Designing a minibinder against phosphohistidine phosphatase SixA

The SixA target sequence: MNLYLMRHANAGVPRESAKLDAKRGLIAEGKEQCMVMGRILGALKVQPDVIVASPLKRALQTAQFVGNELGYEGKVEVSTALDLNATYADFQKLLDKYADRQDVLIVGHNPNLFQFLGRLITGNGGAGVRMRKASVARIDMEKHPPLLQWLIDPRMARWIYASVAKSSRSKTSRK

The 65-residue starting binder: MSEYEKLSKEALIKKAKDFLEELKKKGDKEKTKKFSILLNMFKQGMFPEELFILFFVSQKKEVYS

A model of the two together, with the target as the first chain:
Amino acid sequence: MNLYLMRHANAGVPRESAKLDAKRGLIAEGKEQCMVMGRILGALKVQPDVIVASPLKRALQTAQFVGNELGYEGKVEVSTALDLNATYADFQKLLDKYADRQDVLIVGHNPNLFQFLGRLITGNGGAGVRMRKASVARIDMEKHPPLLQWLIDPRMARWIYASVAKSSRSKTSRK
Amino acid sequence: MSEYEKLSKEALIKKAKDFLEELKKKGDKEKTKKFSILLNMFKQGMFPEELFILFFVSQKKEVYS
């Protein structure tokens, strides 16, 4: 299984109550981050067999926008194993559920997501891996311990997206 | 498809370093900084080769077109 771990995109300022914060959606910057990262993942030929998101609006929206950019035709599945209070054991059960899938995209939250990533790749209790909002990590789950293959930061994604778009326009502007 | 896809990692890095020197000579500080960051991430094995090649080709087109 190739596992893609994504932190939800920019959703602005947290709310004081858990109920209001759960309904906090992506801001304009966050939607652009999803489009840009979706295009970058498409260029890498990433095609998730299943997309799973936290039930929180910002994570579900991130999964839906990225899924749309990738041509994902399934429903985004929702799991409380990706919620703010989920444990590593909950996360492991979620991975076991999808163990037979080739490509799995998961959208969740920090600090859980970077702690889970650290525990996966070290096999012993974690490492300090920071993930900016909208970052995507690819993990090869067929290795023991699982192998982090790459981590793409949203700023790097934007630099590449902008460069490719500008290069394409220069090529076509002569016609 | 690009000439860079057939290169070893070391050969690709060497060509990318040569291009970085051309960017420095042209004095484009912004392109030099971004290219240097992505080249370093690629050298450390934390960045996809296919995406680095895509960026490298697009940057060469911007500079030499």
């Amino acid at each position: 299984m190739n596992l893609y771990l994504m932190r939800h995109a920019n959703a602005g300022v947290p709310r004081e109550s858990a109920k209001l914060d759960a309904k906090r959606g992506l801001i304009a910057e966050g939607k652009e981050q999803c489009m840009v990262m979706g295009r970058i993942l498409g260029a890498l030929k990433v095609q998730p067999d299943v997309i799973v998101a936290s039930p929180l609006k910002r994570a579900l929206q991130t999964a839906q926008f990225v899924g749309n950019e990738l041509g994902y035709e399934g429903k985004v599945e929702v799991s409380t194993a990706l919620d703010l209070n989920a444990t590593y054991a909950d996360f492991q059960k979620l991975l076991d559920k999808y163990a037979d899938r080739q490509d799995v995209l998961i959208v969740g939250h920090n600090p859980n997501l970077f702690q889970f990533l650290g525990r996966l790749i070290t096999g012993n209790g974690g490492a300090g891996v920071r993930m900016r909002k909208a970052s995507v990590a690819r993990i090869d789950m067929e290795k023991h311990p699982p192998l982090l293959q790459w981590l793409i930061d949203p700023r790097m994604a934007r630099w590449i997206y902008a460069s490719v778009a500008k290069s394409s326009r220069s090529k076509t502007s002569r016609k | 498809m690009s000439e860079y896809e057939k290169l070893s990692k070391e050969a690709l890095i060497k060509k990318a370093k040569d291009f970085l020197e051309e960017l420095k000579k042209k004095g484009d500080k912004e392109k030099t900084k971004k290219f240097s960051i992505l080249l370093n991430m690629f050298k450390q094995g934390m960045f996809p080769e296919e995406l680095f090649i895509l960026f490298f080709v697009s940057q060469k087109k911007e500079v030499y077109s």

All structures and binding outcomes here are computed predictions, not measurements.

Claim: the mutant with binder changes F55N, S58Y and K61Y binds about as well as the starting design. True or false? Prediction: false; it binds far worse. In the binder's fourth helix, F55 lies against target I160 and S163, S58 hydrogen-bonds to target S163, and K61 touches target S167. The mutant cannot be placed reliably, perhaps because it loses a hydrophobic ring and crowds a small site. The start remains the template, the best design so far, on which each mutant is built.

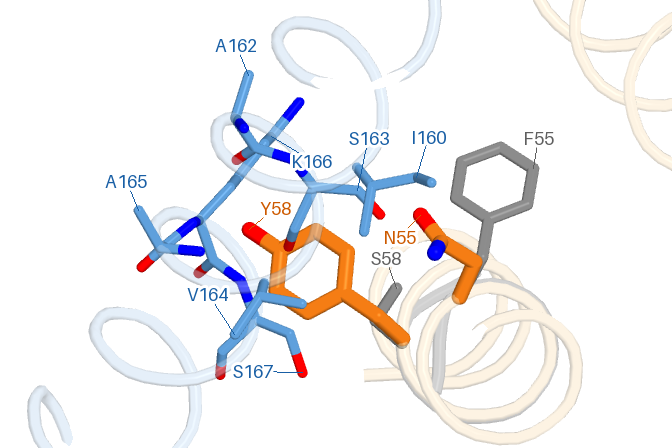
S58Y and F55N overlaid on the template's pose near target I160, S163 and V164, with old side chains gray, new ones orange and target residues blue. These views use one predicted model apiece and draw its polar contacts as dashes; the discussion ignores those that don't recur across predictions.

If you tried K34Y and M46H, what would you anticipate for binding? Prediction: a large decline. Y34, in the third helix, keeps the lysine's contact with target W159, but the more polar H46, in the following loop, only grazes target L148, where methionine rested. The pose shifts, and binder I37, M41 and F47 lose contacts with target W159 or M156.

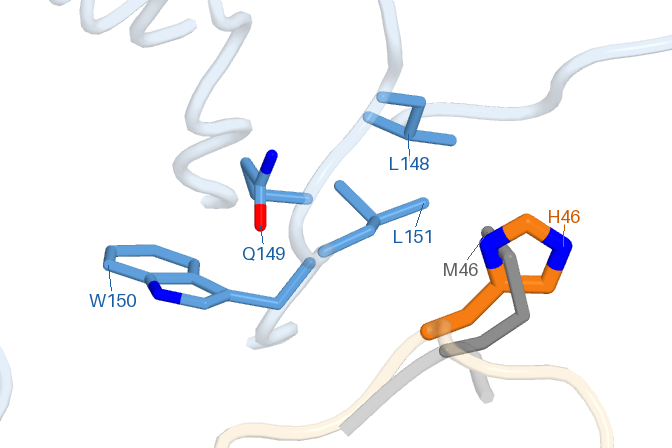
M46H beside target L148, Q149, W150 and L151.

How do M46I and F55Y look for binding? Prediction: promising; binding improves. I46 trades the contact with target L148 for a backbone-to-backbone hydrogen bond with target L151, while Y55 keeps an aromatic ring against target I160 and S163. Isoleucine favors an extended backbone, which may help the loop pair with the target's strand, though either change could be responsible. Both enter the template.

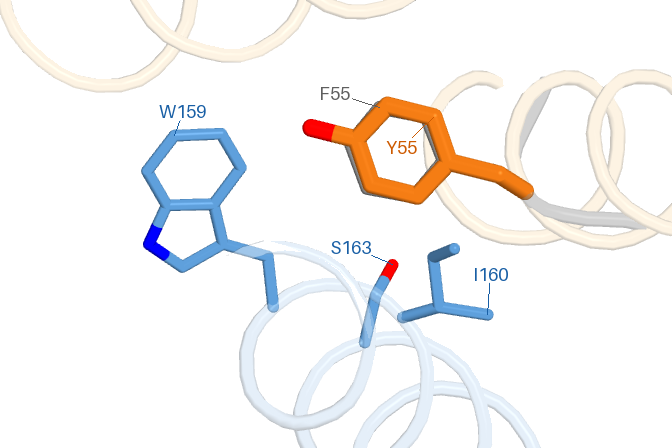
F55Y with target W159, I160 and S163.

Will M41Y, Q59L and S65G let the binder engage SixA more strongly? Prediction: yes, more strongly. Y41 takes over methionine's contact with target M156, L59 gives up a hydrogen bond to target S163, and position 65 has no steady contact either way. Binder L54 now reaches target I160, Y55 reaches target W159, and S58 bonds to the backbone of target S163. A closer overall fit may explain the gain, and all three changes carry forward.

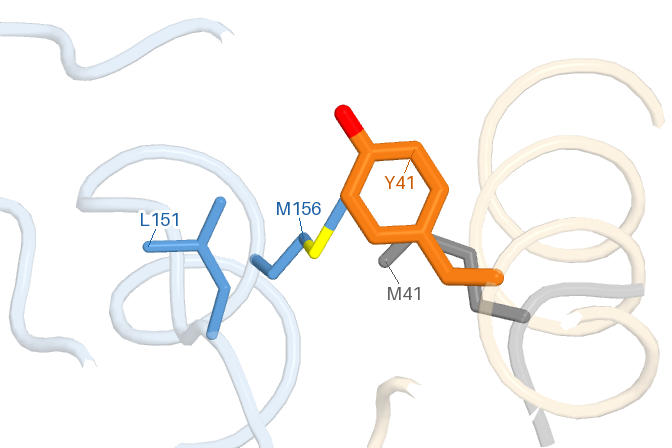
M41Y near target L151 and M156.

Do E50Q, L59Q and E62Q strengthen binding? Prediction: no, it gets weaker. Position 50 stays at the fringe, near target L44. Q59 restores a hydrogen bond to target S163, but Q62, now neutral, loses the salt bridge to target K166. Binder L54 also loses target I160, and S58 loses target V164, so the fourth helix may sit less snugly. The template stays.

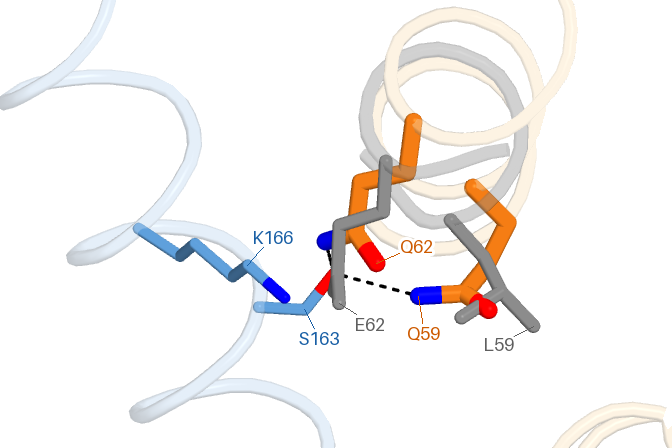
E62Q and L59Q beside target S163 and K166.

Might I37T and E62Q make this a weaker binder? Prediction: not weaker, just about equivalent. T37 still touches target W159, as isoleucine did. Q62 forfeits the salt bridge to target K166 but hydrogen-bonds to both the side chain and backbone of target S163, while binder S58 loses hydrogen bonds. The salt bridge appears dispensable, but neither change is kept.

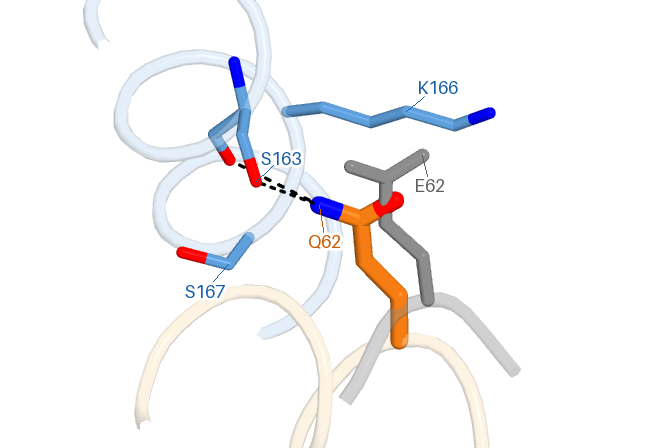
E62Q with target S163, K166 and S167.

Claim: the F47L, E62Q mutant and the template bind about equally. True or false? Prediction: false; the mutant binds better. In the loop, L47 only brushes target M156 and I160, which phenylalanine pressed against, and Q62 again swaps its salt bridge for a bond to the backbone of target S163. Binder I46 settles against target L151, although L54, Y55 and S58 lose contacts. The smaller leucine may let the loop seat better, but its effect is not isolated. Both changes join the template.

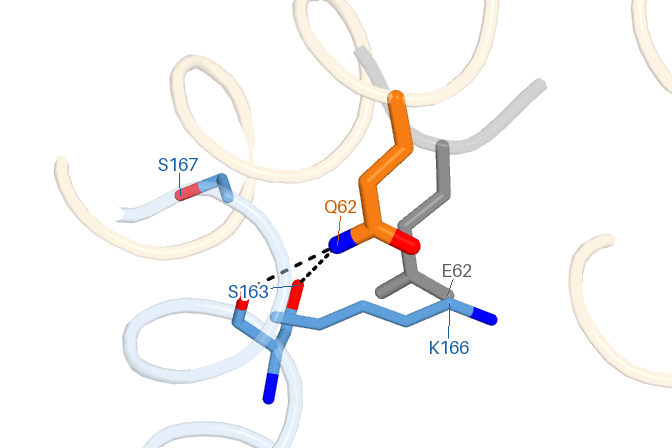
E62Q near target S163, K166 and S167.

What would you expect L38N and L51D to do to binding? Prediction: a steep decline. Binder L38 lies against target M156, W159 and I160, and binder L51 nestles among target I40, L44, I152 and I160. No dependable pose emerges for the mutant. Burying polar groups in this greasy patch, especially a charged aspartate, is probably costly.

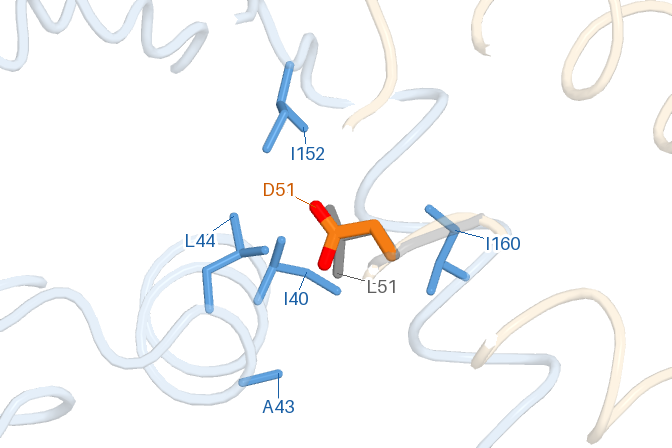
L51D overlaid on the template's pose among target I40, L44, I152 and I160.

How do K34P, L54F and Q62R look for binding? Prediction: very poor; binding deteriorates sharply. P34 still touches target W159, but proline tends to disrupt helices. F54 adds target A43 and I160 to leucine's contact with V164. R62 loses the hydrogen bonds to target S163 and puts a positive charge beside target K166, and the backbone bond between binder I46 and target L151 disappears. These costs plausibly outweigh the extra packing.

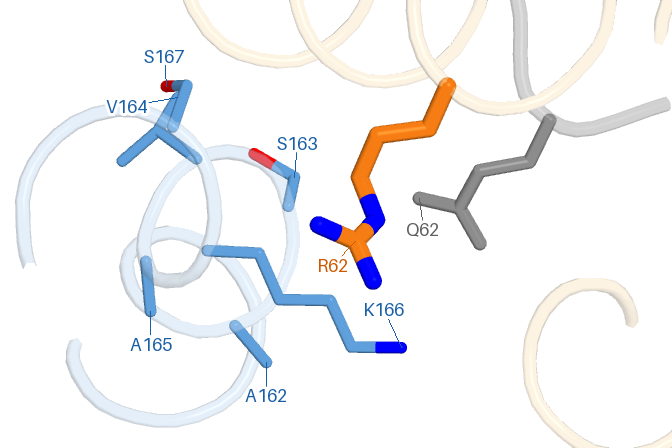
Q62R near target S163 and K166.

Will L38F, Y55F and K61E give the binder a stronger hold? Prediction: no, a much weaker one. F38 keeps leucine's partners, F55 adds target W159, and E61 gains a hydrogen bond to target S167 and a salt bridge to target K171. Binder I46 no longer rests against target L151, but the contacts do not explain so large a drop.

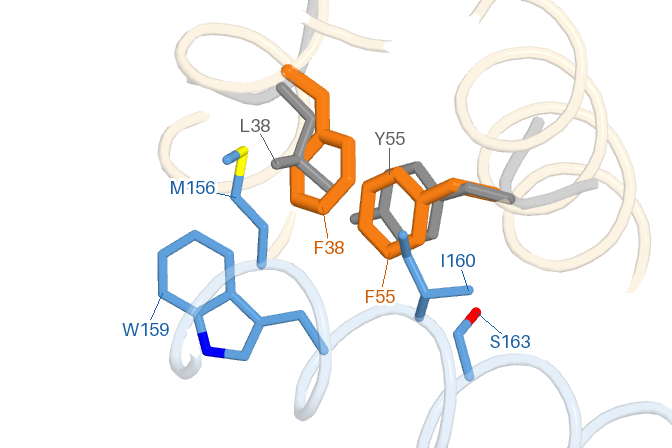
L38F and Y55F with target M156, W159, I160 and S163.

Do L47N, L54K and S58Y strengthen binding? Prediction: no, it gets far weaker. The mutant has no convincing placement on SixA. Binder L47 sits at the edge of the hydrophobic patch, while L54 and S58 both touch target V164. A polar group, a charge and a bulky ring in those respective spots could each be unwelcome.

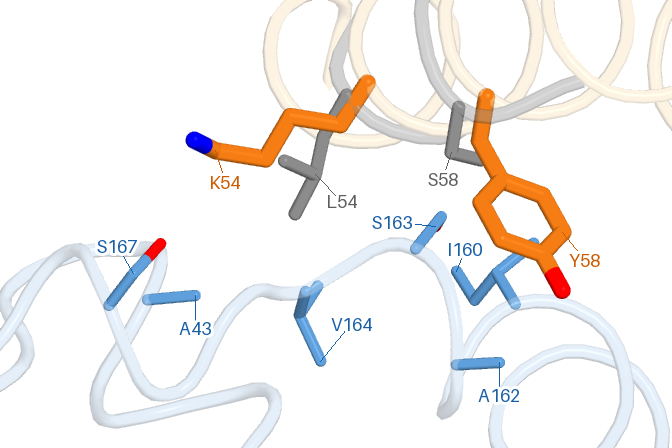
S58Y and L54K near target I160, S163 and V164.

Could you tell me whether Y41T and S58T weaken binding? Prediction: yes, this is a weaker binder. T41 still touches target M156, and T58 keeps serine's hydrogen bond to target S163 while also reaching target S167. Binder L38 loses target I160. Threonine offers less surface than tyrosine and is bulkier than serine, so either change might disturb the fit.

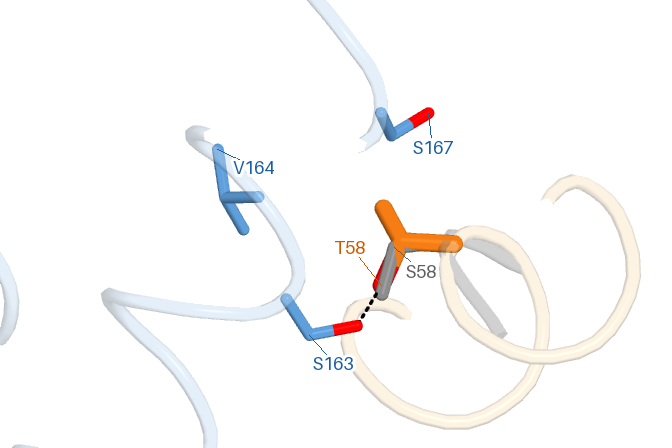
S58T with target S163, V164 and S167.

Claim: the L47M, P48N mutant binds about as well as the template. True or false? Prediction: false; it binds much worse. Binder L47 makes only glancing contact, but P48 tucks against target L44, W150 and I152. The mutant's pose is uncertain. Losing proline's nonpolar ring and its grip on the loop's shape is the likelier cause, though the changes come together.

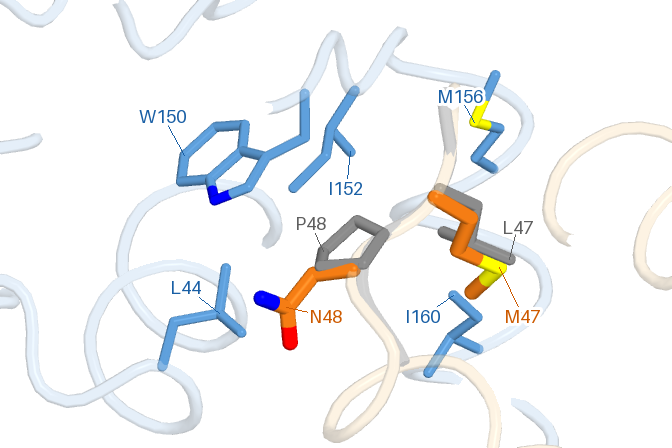
P48N and L47M overlaid on the template's pose near target L44, W150, I152 and M156.

If you tried I37T, L38A and Q62V, what outcome would you anticipate? Prediction: essentially no change. T37 stays on target W159, A38 retains only target M156, and V62 touches target K166 and S167 without glutamine's hydrogen bonds. Binder L47, L54 and Y55 gain contacts with target M156, I160 and W159 respectively, perhaps making up for the smaller alanine. The template is unchanged.

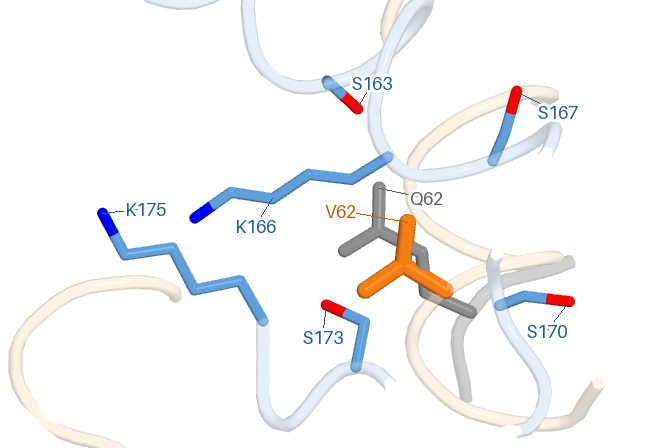
Q62V near target S163, K166 and S167.

How do S58M and K61R look for binding? Prediction: poor, with a large loss. M58 touches target S163 and V164 but lacks serine's hydrogen bond, and R61 loses steady contact with target S167. Binder Q62 also loses a bond to target S163, and L38 loses target I160. The longer methionine may be nudging the helix away.

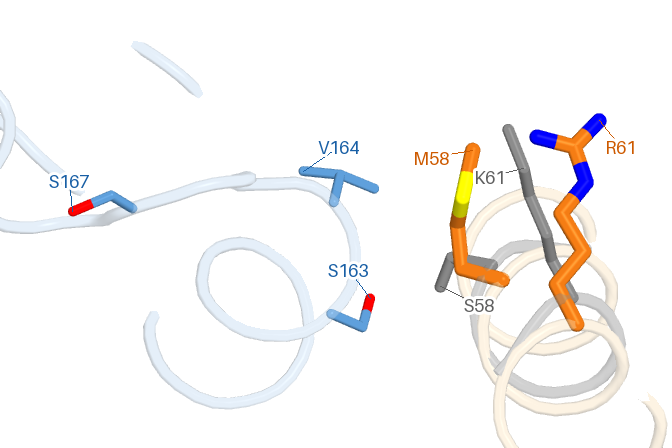
S58M and K61R beside target S163, V164 and S167.

Will K34L and S58M let the binder engage SixA more strongly? Prediction: no, far less strongly. The mutant finds no trustworthy pose. Leucine replaces a long lysine that lies along target W159, and methionine again removes the hydroxyl that bonds to target S163. Both S58M mutants fare badly, which casts suspicion on that change without isolating it.

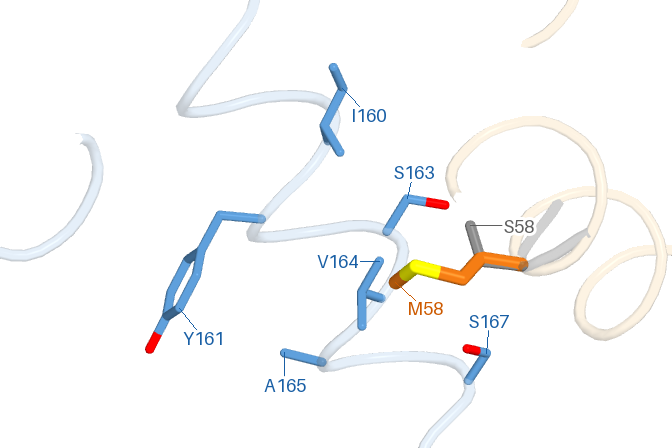
S58M overlaid on the template's pose near target S163, V164 and S167.

Do Y41W and Y55M strengthen binding? Prediction: no, it weakens greatly. Binder Y41 rests on target M156 and Y55 on target I160 and S163, whereas the mutant cannot be positioned with any assurance. Tryptophan may be too large for its site, or flexible methionine a poor substitute for a flat ring.

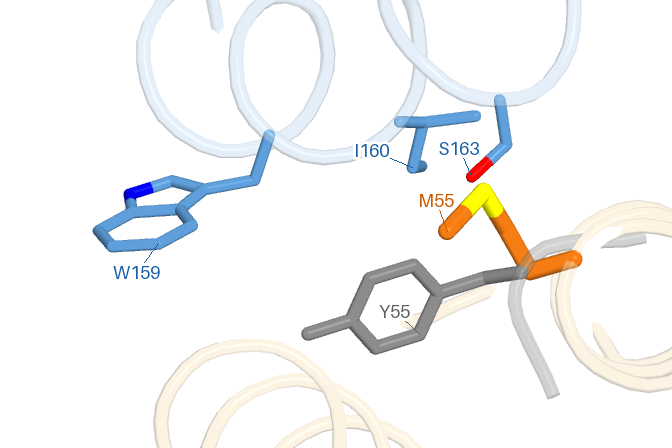
Y55M with target W159, I160 and S163.

I wonder, do Y55T and S58P make this a weaker binder? Prediction: yes, a much weaker one. Again the modelled pose is unreliable. Threonine removes the ring that covers target I160, while proline removes the hydroxyl that bonds to target S163 and probably kinks the binder's fourth helix.

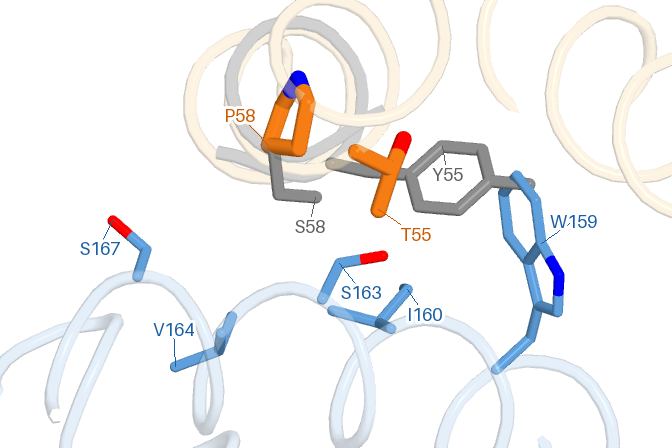
Y55T and S58P near target W159, I160, S163 and V164.

The best design overall carries M41Y, M46I, F47L, F55Y, Q59L, E62Q and S65G. It has a confidently modelled interface and is predicted to bind far better than the start.

Its sequence: MSEYEKLSKEALIKKAKDFLEELKKKGDKEKTKKFSILLNYFKQGILPEELFILYFVSLKKQVYG

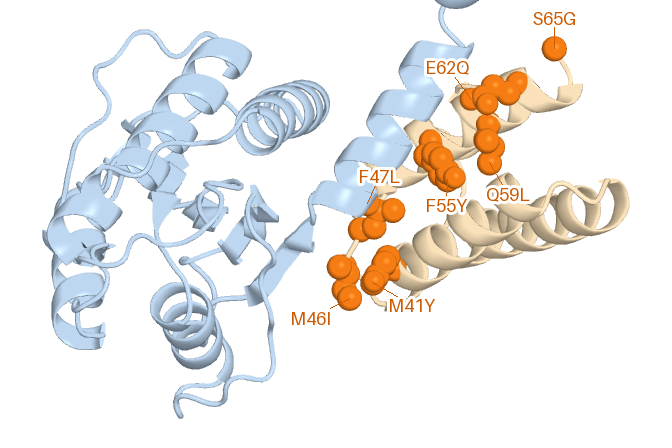
The whole final complex, with the target pale blue, the binder pale orange and side chains that differ from the start shown as orange spheres.

So what does SixA want from a binder? Every mutant combines changes, so lessons about single positions are inferences. The predictions favor nonpolar cover for target I40, L44, I152, M156, W159 and I160. Binder P48 and L51 sit in this patch, supported by Y41 on target M156, an aromatic ring at 55 on target I160, and L54 on target V164. In the loop, they favor I46, whose backbone pairs with target L151, alongside leucine at 47.

Near target S163, they favor a small hydrogen-bonding serine at binder position 58, since every mutant that replaces it does worse. The same is true of binder K34 and K61. Positions 37, 38 and 62 are more forgiving, accepting threonine, alanine and valine together, and a salt bridge to target K166 seems optional. The predictions argue against charged or polar groups in the hydrophobic patch, bulk at 58, proline within the contacting helices and a positive charge at 62, facing target K166.